Side-chain changes in a minibinder for a Bradyrhizobium response regulator

The target is a response regulator receiver protein from Bradyrhizobium.

Target sequence: MLADKSIYVVDDDPSFRRSMKRLLREHGYDTTLFDSAGALLQHEKFDQALCIVLDIDLAGQSGIDLRRQLAASGIAVPVIFVTGNNSEVCRSAAMTSGCAAYLNKPFKPSLLIASVEAVCGRGD

Starting binder: SAIAAARKFRRKAEEAGMYYDPEKDEVTHVPLTDEQMKELKKLWDEVLDAAEAEEYSMSEEEEAIFNRLFEENFDMFMVFQQIIRESQ

All structures and binding effects described here are computed predictions, not laboratory measurements.

The first variant changes binder Asp25 to Glu, Asp45 to Trp and Phe74 to Asp. The original residues respectively form a salt bridge with target Lys108, hydrogen-bond to Ser15 and rest against Pro109. The combination is predicted to greatly diminish binding, so the start remains the working design. No reliable bound arrangement emerges. Putting a charge at a hydrophobic contact may be costly, but the three effects cannot be separated.

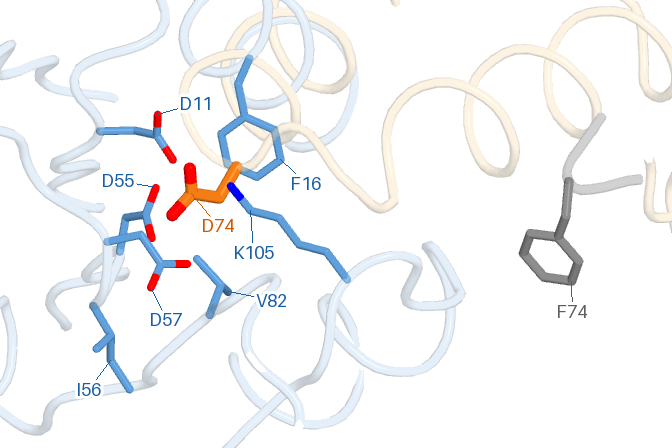
Phe74 to Asp, overlaid on the earlier pose, with the old side chain gray, the new one orange and target residues including Phe16 and Lys105 blue. Here and below, any dashes link polar atoms that lie close in one sampled model; the text goes by what most predictions agree on, which may be fewer bonds.

The next variant changes binder Glu52 to Gln, Phe74 to Tyr and Phe77 to Tyr. Glu52 pairs with target Arg18, Phe74 touches target Pro109, and Phe77 meets target Phe16 and Ser19. This is a poorer predicted binder. Gln52 still hydrogen-bonds to Arg18, Tyr74 adds target Ser19 and Leu23, and Tyr77 shifts to target Ser15. Losing a charge pair and partly burying hydroxyl groups could each contribute.

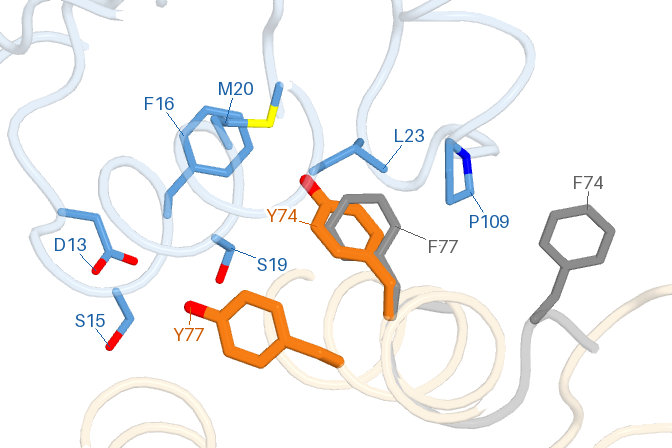
Phe74 to Tyr and Phe77 to Tyr near target Ser15, Phe16 and Leu23, with the old binder overlaid on the new pose.

On the binder's third helix, Phe70 to Leu is combined with Met78 to Trp. Phe70 lies against target Ser19, Arg22 and Leu23, and Met78 against the target loop at Pro106, Phe107 and Lys108. Predicted binding diminishes sharply, and the binder cannot be placed with confidence. Leucine may cover too little of the target helix, or tryptophan may crowd the loop.

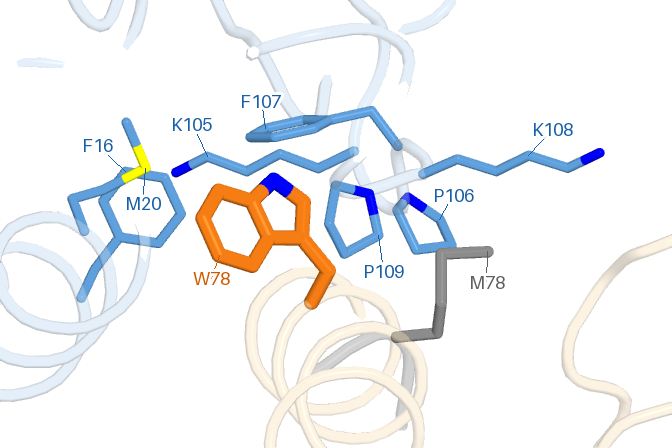
Met78 to Trp, overlaid on the earlier pose, beside target Pro106, Phe107 and Lys108.

Another variant changes binder Glu63 to Ile and Glu71 to Asp. Glu63 forms salt bridges with target Arg22 and Arg25, close to the negative Glu26. Glu71 touches target Leu23 and Pro109 and hydrogen-bonds to His27. Predicted binding is about unchanged, and the working design stays. Ile63 makes no lasting contact, while Asp71 keeps Pro109 but approaches Glu26. New contacts elsewhere, including a salt bridge from binder Arg85 to target Asp11, may offset the losses.

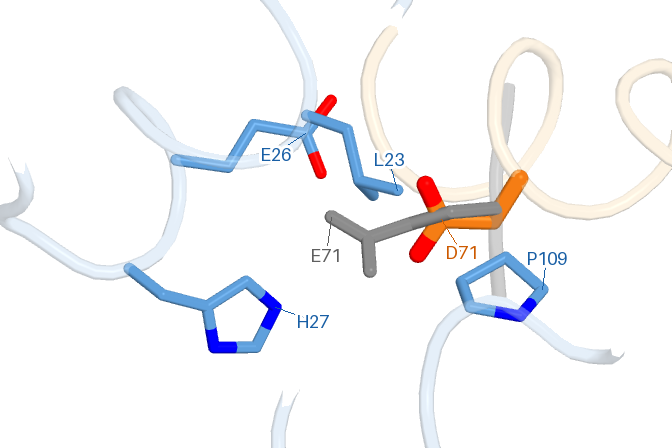
Glu71 to Asp among target Leu23, Glu26, His27 and Pro109.

Those two binder positions change again, Glu63 to Asp and Glu71 to Gln, along with Phe70 to Trp. All three original residues contact the target helix spanning Ser19 to His27. The result is a poorer predicted binder. Asp63 only grazes target Arg22, Trp70 loses target Leu23, and Gln71 has no stable partner. A looser hold on this helix is the likely cause, despite some gains elsewhere.

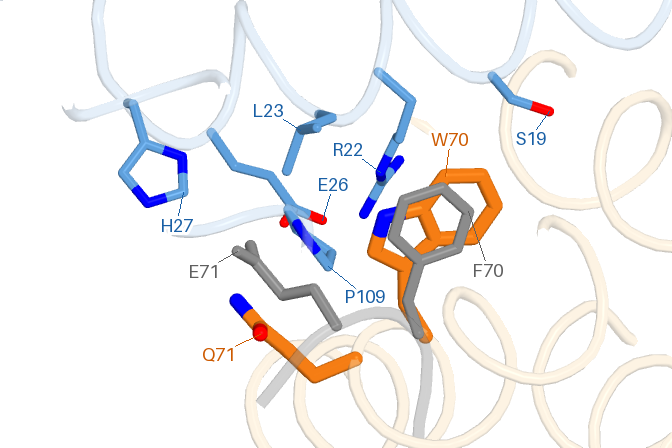
Phe70 to Trp and Glu71 to Gln facing target Ser19, Arg22, Leu23 and His27.

Next come binder Leu48 to Glu, Glu52 to His and Met78 to Asp. Leu48 sits against target Ser15 and Arg18, Glu52 pairs with that arginine, and Met78 contacts the target's Pro106 loop. Together these are predicted to diminish binding severely, leaving no trustworthy complex to inspect. Two nonpolar contact residues become charged, and stripping water from them is probably expensive.

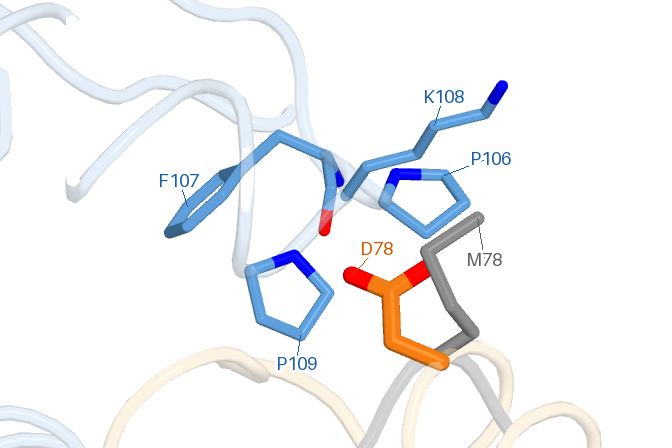
Met78 to Asp, overlaid on the earlier pose, by target Pro106 through Pro109.

The following variant changes binder Pro22 to Lys and Gln82 to Arg. Pro22, in a loop, has no regular target contact, and Gln82, on the third helix, just brushes target Pro106. The pair is predicted to boost binding, and both changes enter the working design. Arg82 now lies against Pro106, while Lys22 remains unengaged. Arginine's longer reach offers a plausible explanation, although an indirect effect of Lys22 cannot be excluded.

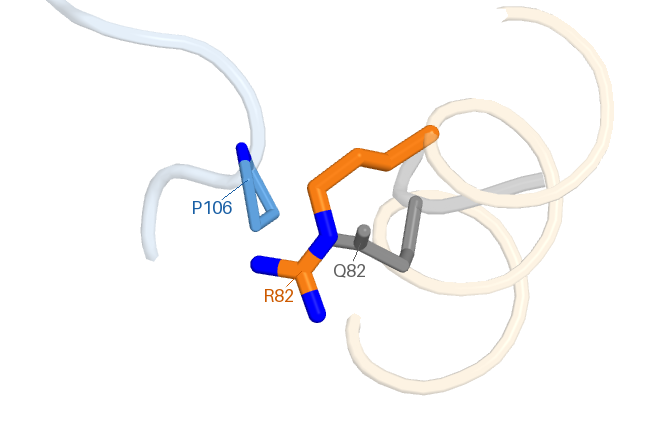
Gln82 to Arg next to target Pro106.

Binder Glu71 to Met is then paired with Met78 to Val. In the working design, Glu71 touches target Leu23 and hydrogen-bonds to His27 near Glu26, while Met78 spans target Phe16, Lys105, Pro106 and Phe107. This variant is a poorer predicted binder. Met71 contacts target Leu23, His27 and Pro109 without the hydrogen bond, and Val78 reaches only Lys105 and Pro106. Valine, which is short and less suited to helices, may underfill the site.

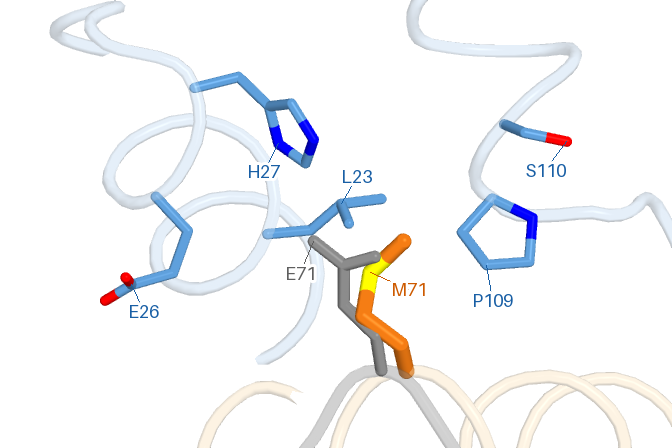
Glu71 to Met with target Leu23, Glu26, His27 and Pro109.

Two binder glutamates change next, Glu26 to Trp and Glu63 to Trp. The binder's Glu26, on a strand, scarcely reaches target Lys108, whereas Glu63 pairs with target Arg22 and Arg25. These changes are predicted to diminish binding. Trp26 meets target Pro106 and Lys108, and Trp63 leans on Arg22, but the salt bridges disappear, as do hydrogen bonds from binder Glu55 and Asn67. Since the Ile63 variant was tolerated, this wider disturbance may matter more than the lost charge alone.

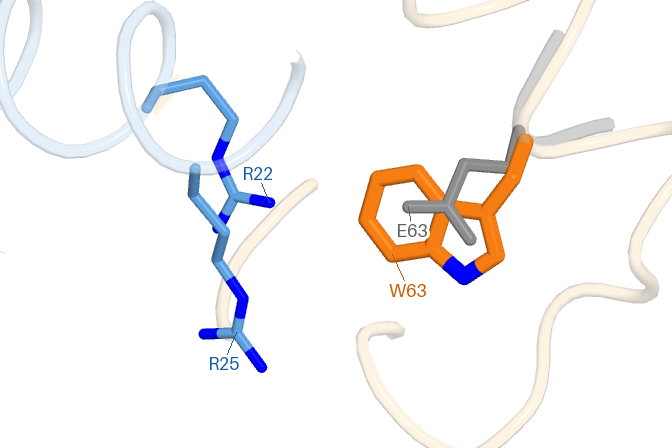
Glu63 to Trp beside target Arg22 and Arg25.

Another pairing is binder Leu48 to Asp with Phe70 to Arg. Leu48 covers target Ser15 and Arg18, and Phe70 covers target Ser19, Arg22 and Leu23. The outcome is a far poorer predicted binder with no dependable placement. Both changes remove hydrophobic surface, and Arg70 would probably also be repelled by the target's Arg22.

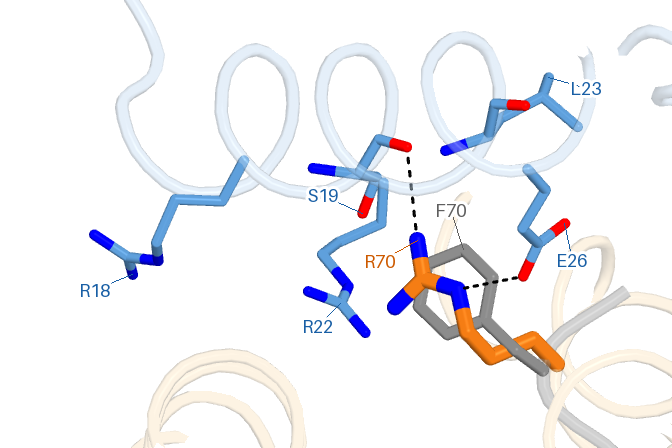
Phe70 to Arg near target Arg18, Ser19, Arg22 and Leu23.

The next variant changes binder Asp45 to Ser and Phe74 to Gln. Asp45 hydrogen-bonds to target Ser15, and Phe74 now sits among target Ser19, Leu23, Phe107 and Pro109. Binding is predicted to diminish. Ser45 loses the hydrogen bond and only skims target Arg18, while Gln74 contacts target Lys108 instead. Binder Phe77 moves onto the patch that Phe74 vacates, which suggests that this surface prefers a nonpolar partner.

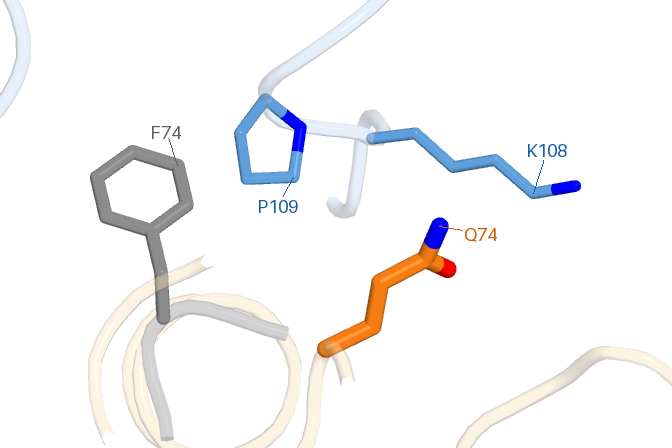
Phe74 to Gln by target Lys108 and Pro109, with the old binder overlaid on the new pose.

Binder Leu48 to Phe and Met78 to Leu follow. Leu48 contacts target Ser15 and Arg18, while Met78 bridges target Phe16 and the loop from Lys105 to Phe107. This is a much poorer predicted binder. Phe48 meets target Arg18 and Ser19, Leu78 loses Lys105, and binder Glu55 loses some of its hold on target Arg25. Binder Arg85 also approaches the similarly charged Lys105. Altered shapes may disturb the fit, though these modest shifts do not fully explain so large a drop.

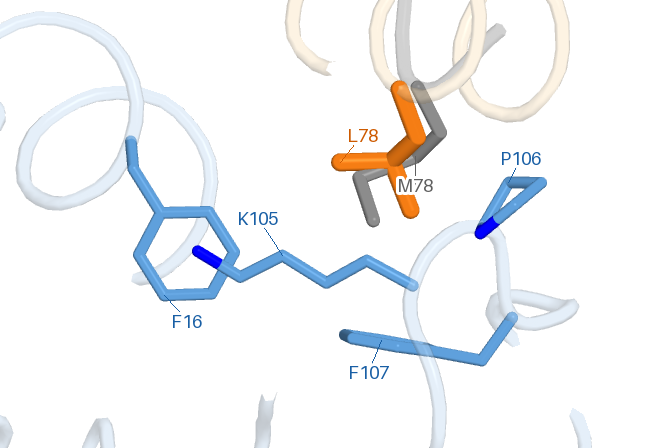
Met78 to Leu against target Phe16, Lys105, Pro106 and Phe107.

Along the binder's third helix, a variant changes Asn67 to Gln, Phe74 to Leu and Phe80 to Leu. Asn67 hydrogen-bonds to target Arg22 and touches Glu26, Phe74 occupies the patch around target Leu23 and Pro109, and Phe80 has no consistent contact. This is a better predicted binder and becomes the working design. Gln67 keeps only Glu26, Leu80 stays unengaged, and Leu74 settles against target Met20, Leu23 and Pro109. Leucine may fit this hydrophobic patch better than a ring does, though its effect is not isolated.

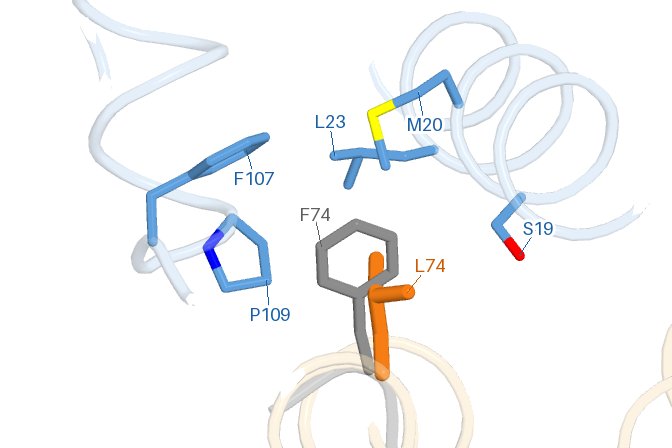
Phe74 to Leu among target Met20, Leu23, Phe107 and Pro109.

Binder Glu55 to Gly is tried with Asp75 to Met. Glu55, in a loop, holds target Arg25 through a salt bridge and a backbone hydrogen bond, and Asp75 pairs with target Lys108 while touching Pro109. Predicted binding holds roughly steady, so neither change is kept. Gly55 hardly contacts Arg25, but Met75 lies along target Pro106, Lys108 and Pro109. Extra packing on the loop may balance the loss at Arg25.

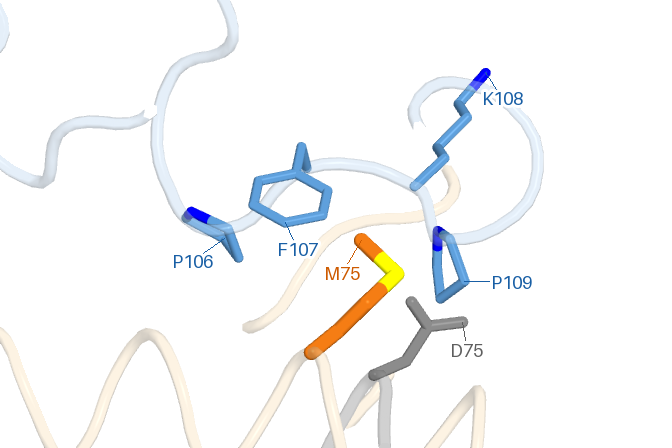
Asp75 to Met alongside target Pro106 through Pro109.

Another variant changes binder Phe70 to Trp and Leu74 to Asn. Both existing residues touch target Leu23, with Phe70 also on Ser19 and Arg22, and Leu74 on Met20 and Pro109. The pair is predicted to strongly diminish binding. Trp70 again misses Leu23, Asn74 makes only glancing contact with Ser19 and Met20, and binder Glu71 loses Leu23 too. Leaving that hydrophobic target residue poorly covered is a likely cause.

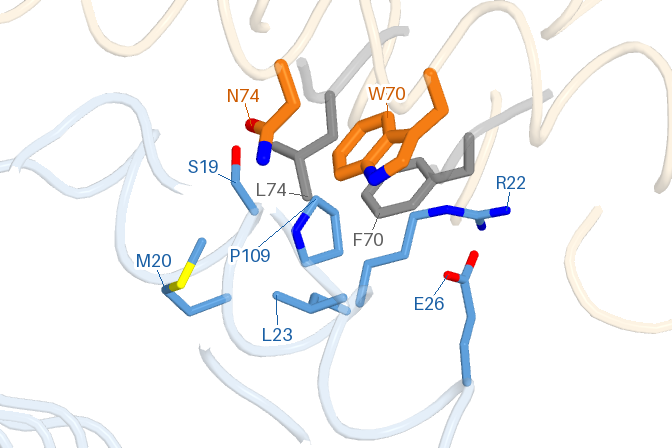
Phe70 to Trp and Leu74 to Asn opposite target Ser19, Met20, Arg22 and Leu23.

Binder Gln67 to Asn, the starting residue, is combined with Asp75 to Leu. Gln67 touches target Glu26, and Asp75 engages target Lys108 and Pro109. These changes are predicted to boost binding, and both are kept. Asn67 regains its hydrogen bond to target Arg22, and binder Met78 regains a contact with target Phe16. Leu75 only brushes the loop, and the salt bridges to Lys108 are lost. The restored contacts may explain the gain, but neither change can take sole credit.

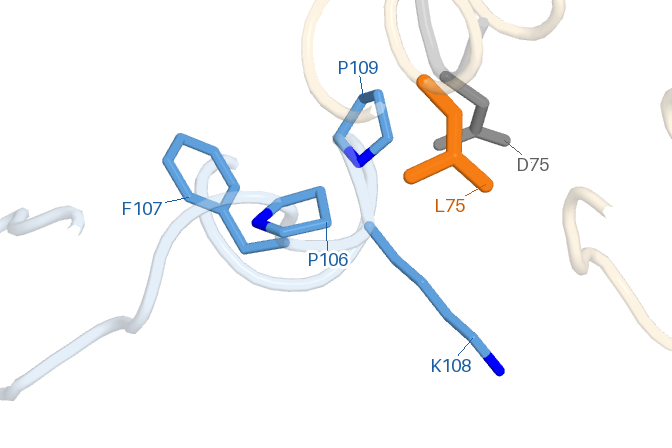
Asp75 to Leu near target Pro106, Phe107, Lys108 and Pro109.

This working design is the best overall and a far better predicted binder than the start. It carries Pro22 to Lys, Phe74 to Leu, Asp75 to Leu, Phe80 to Leu and Gln82 to Arg, and its interface is modelled with confidence.

Final binder: SAIAAARKFRRKAEEAGMYYDKEKDEVTHVPLTDEQMKELKKLWDEVLDAAEAEEYSMSEEEEAIFNRLFEENLLMFMVLQRIIRESQ

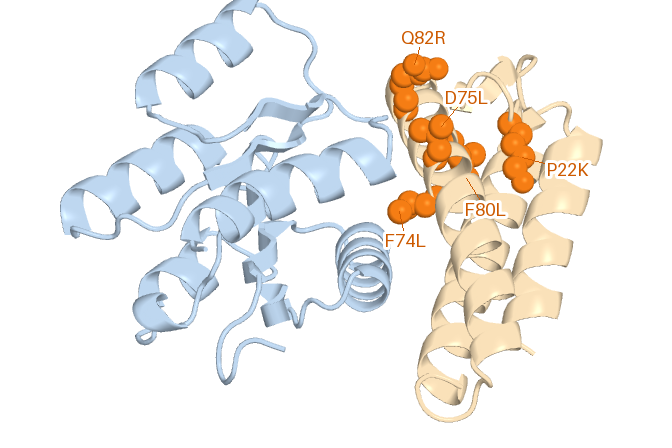
The whole final complex, with the target pale blue, the binder pale orange and side chains that differ from the start as orange spheres.

The predictions favor a closely fitted hydrophobic center, though every variant combines changes, so preferences at single positions are inferences. On the binder, that means Leu48 against target Ser15 and Arg18, Phe70 across target Ser19, Arg22 and Leu23, and Leu74 on target Met20, Leu23 and Pro109. A long, flexible Met78 suits the space between target Phe16 and the Pro106 loop. Every variant replacing binder Leu48, Phe70 or Met78 fares worse, even with another nonpolar residue.

Around that center, the predictions favor acidic binder residues facing the target's arginines: Asp49 and Glu52 for Arg18, Glu55 for Arg25, and Glu63 for Arg22 and Arg25. Variants lacking Glu55 or Glu63 can nevertheless break even. Binder Asp45, Asn67 and Glu71 supply hydrogen bonds to target Ser15, Arg22 and His27, respectively. Beside the target loop, a long side chain appears to suit binder position 82, and position 75 accepts a nonpolar one. The main things to avoid are charged or polar groups at binder positions 48, 70, 74 and 78, extra bulk at those sites, and changes that uncover target Leu23.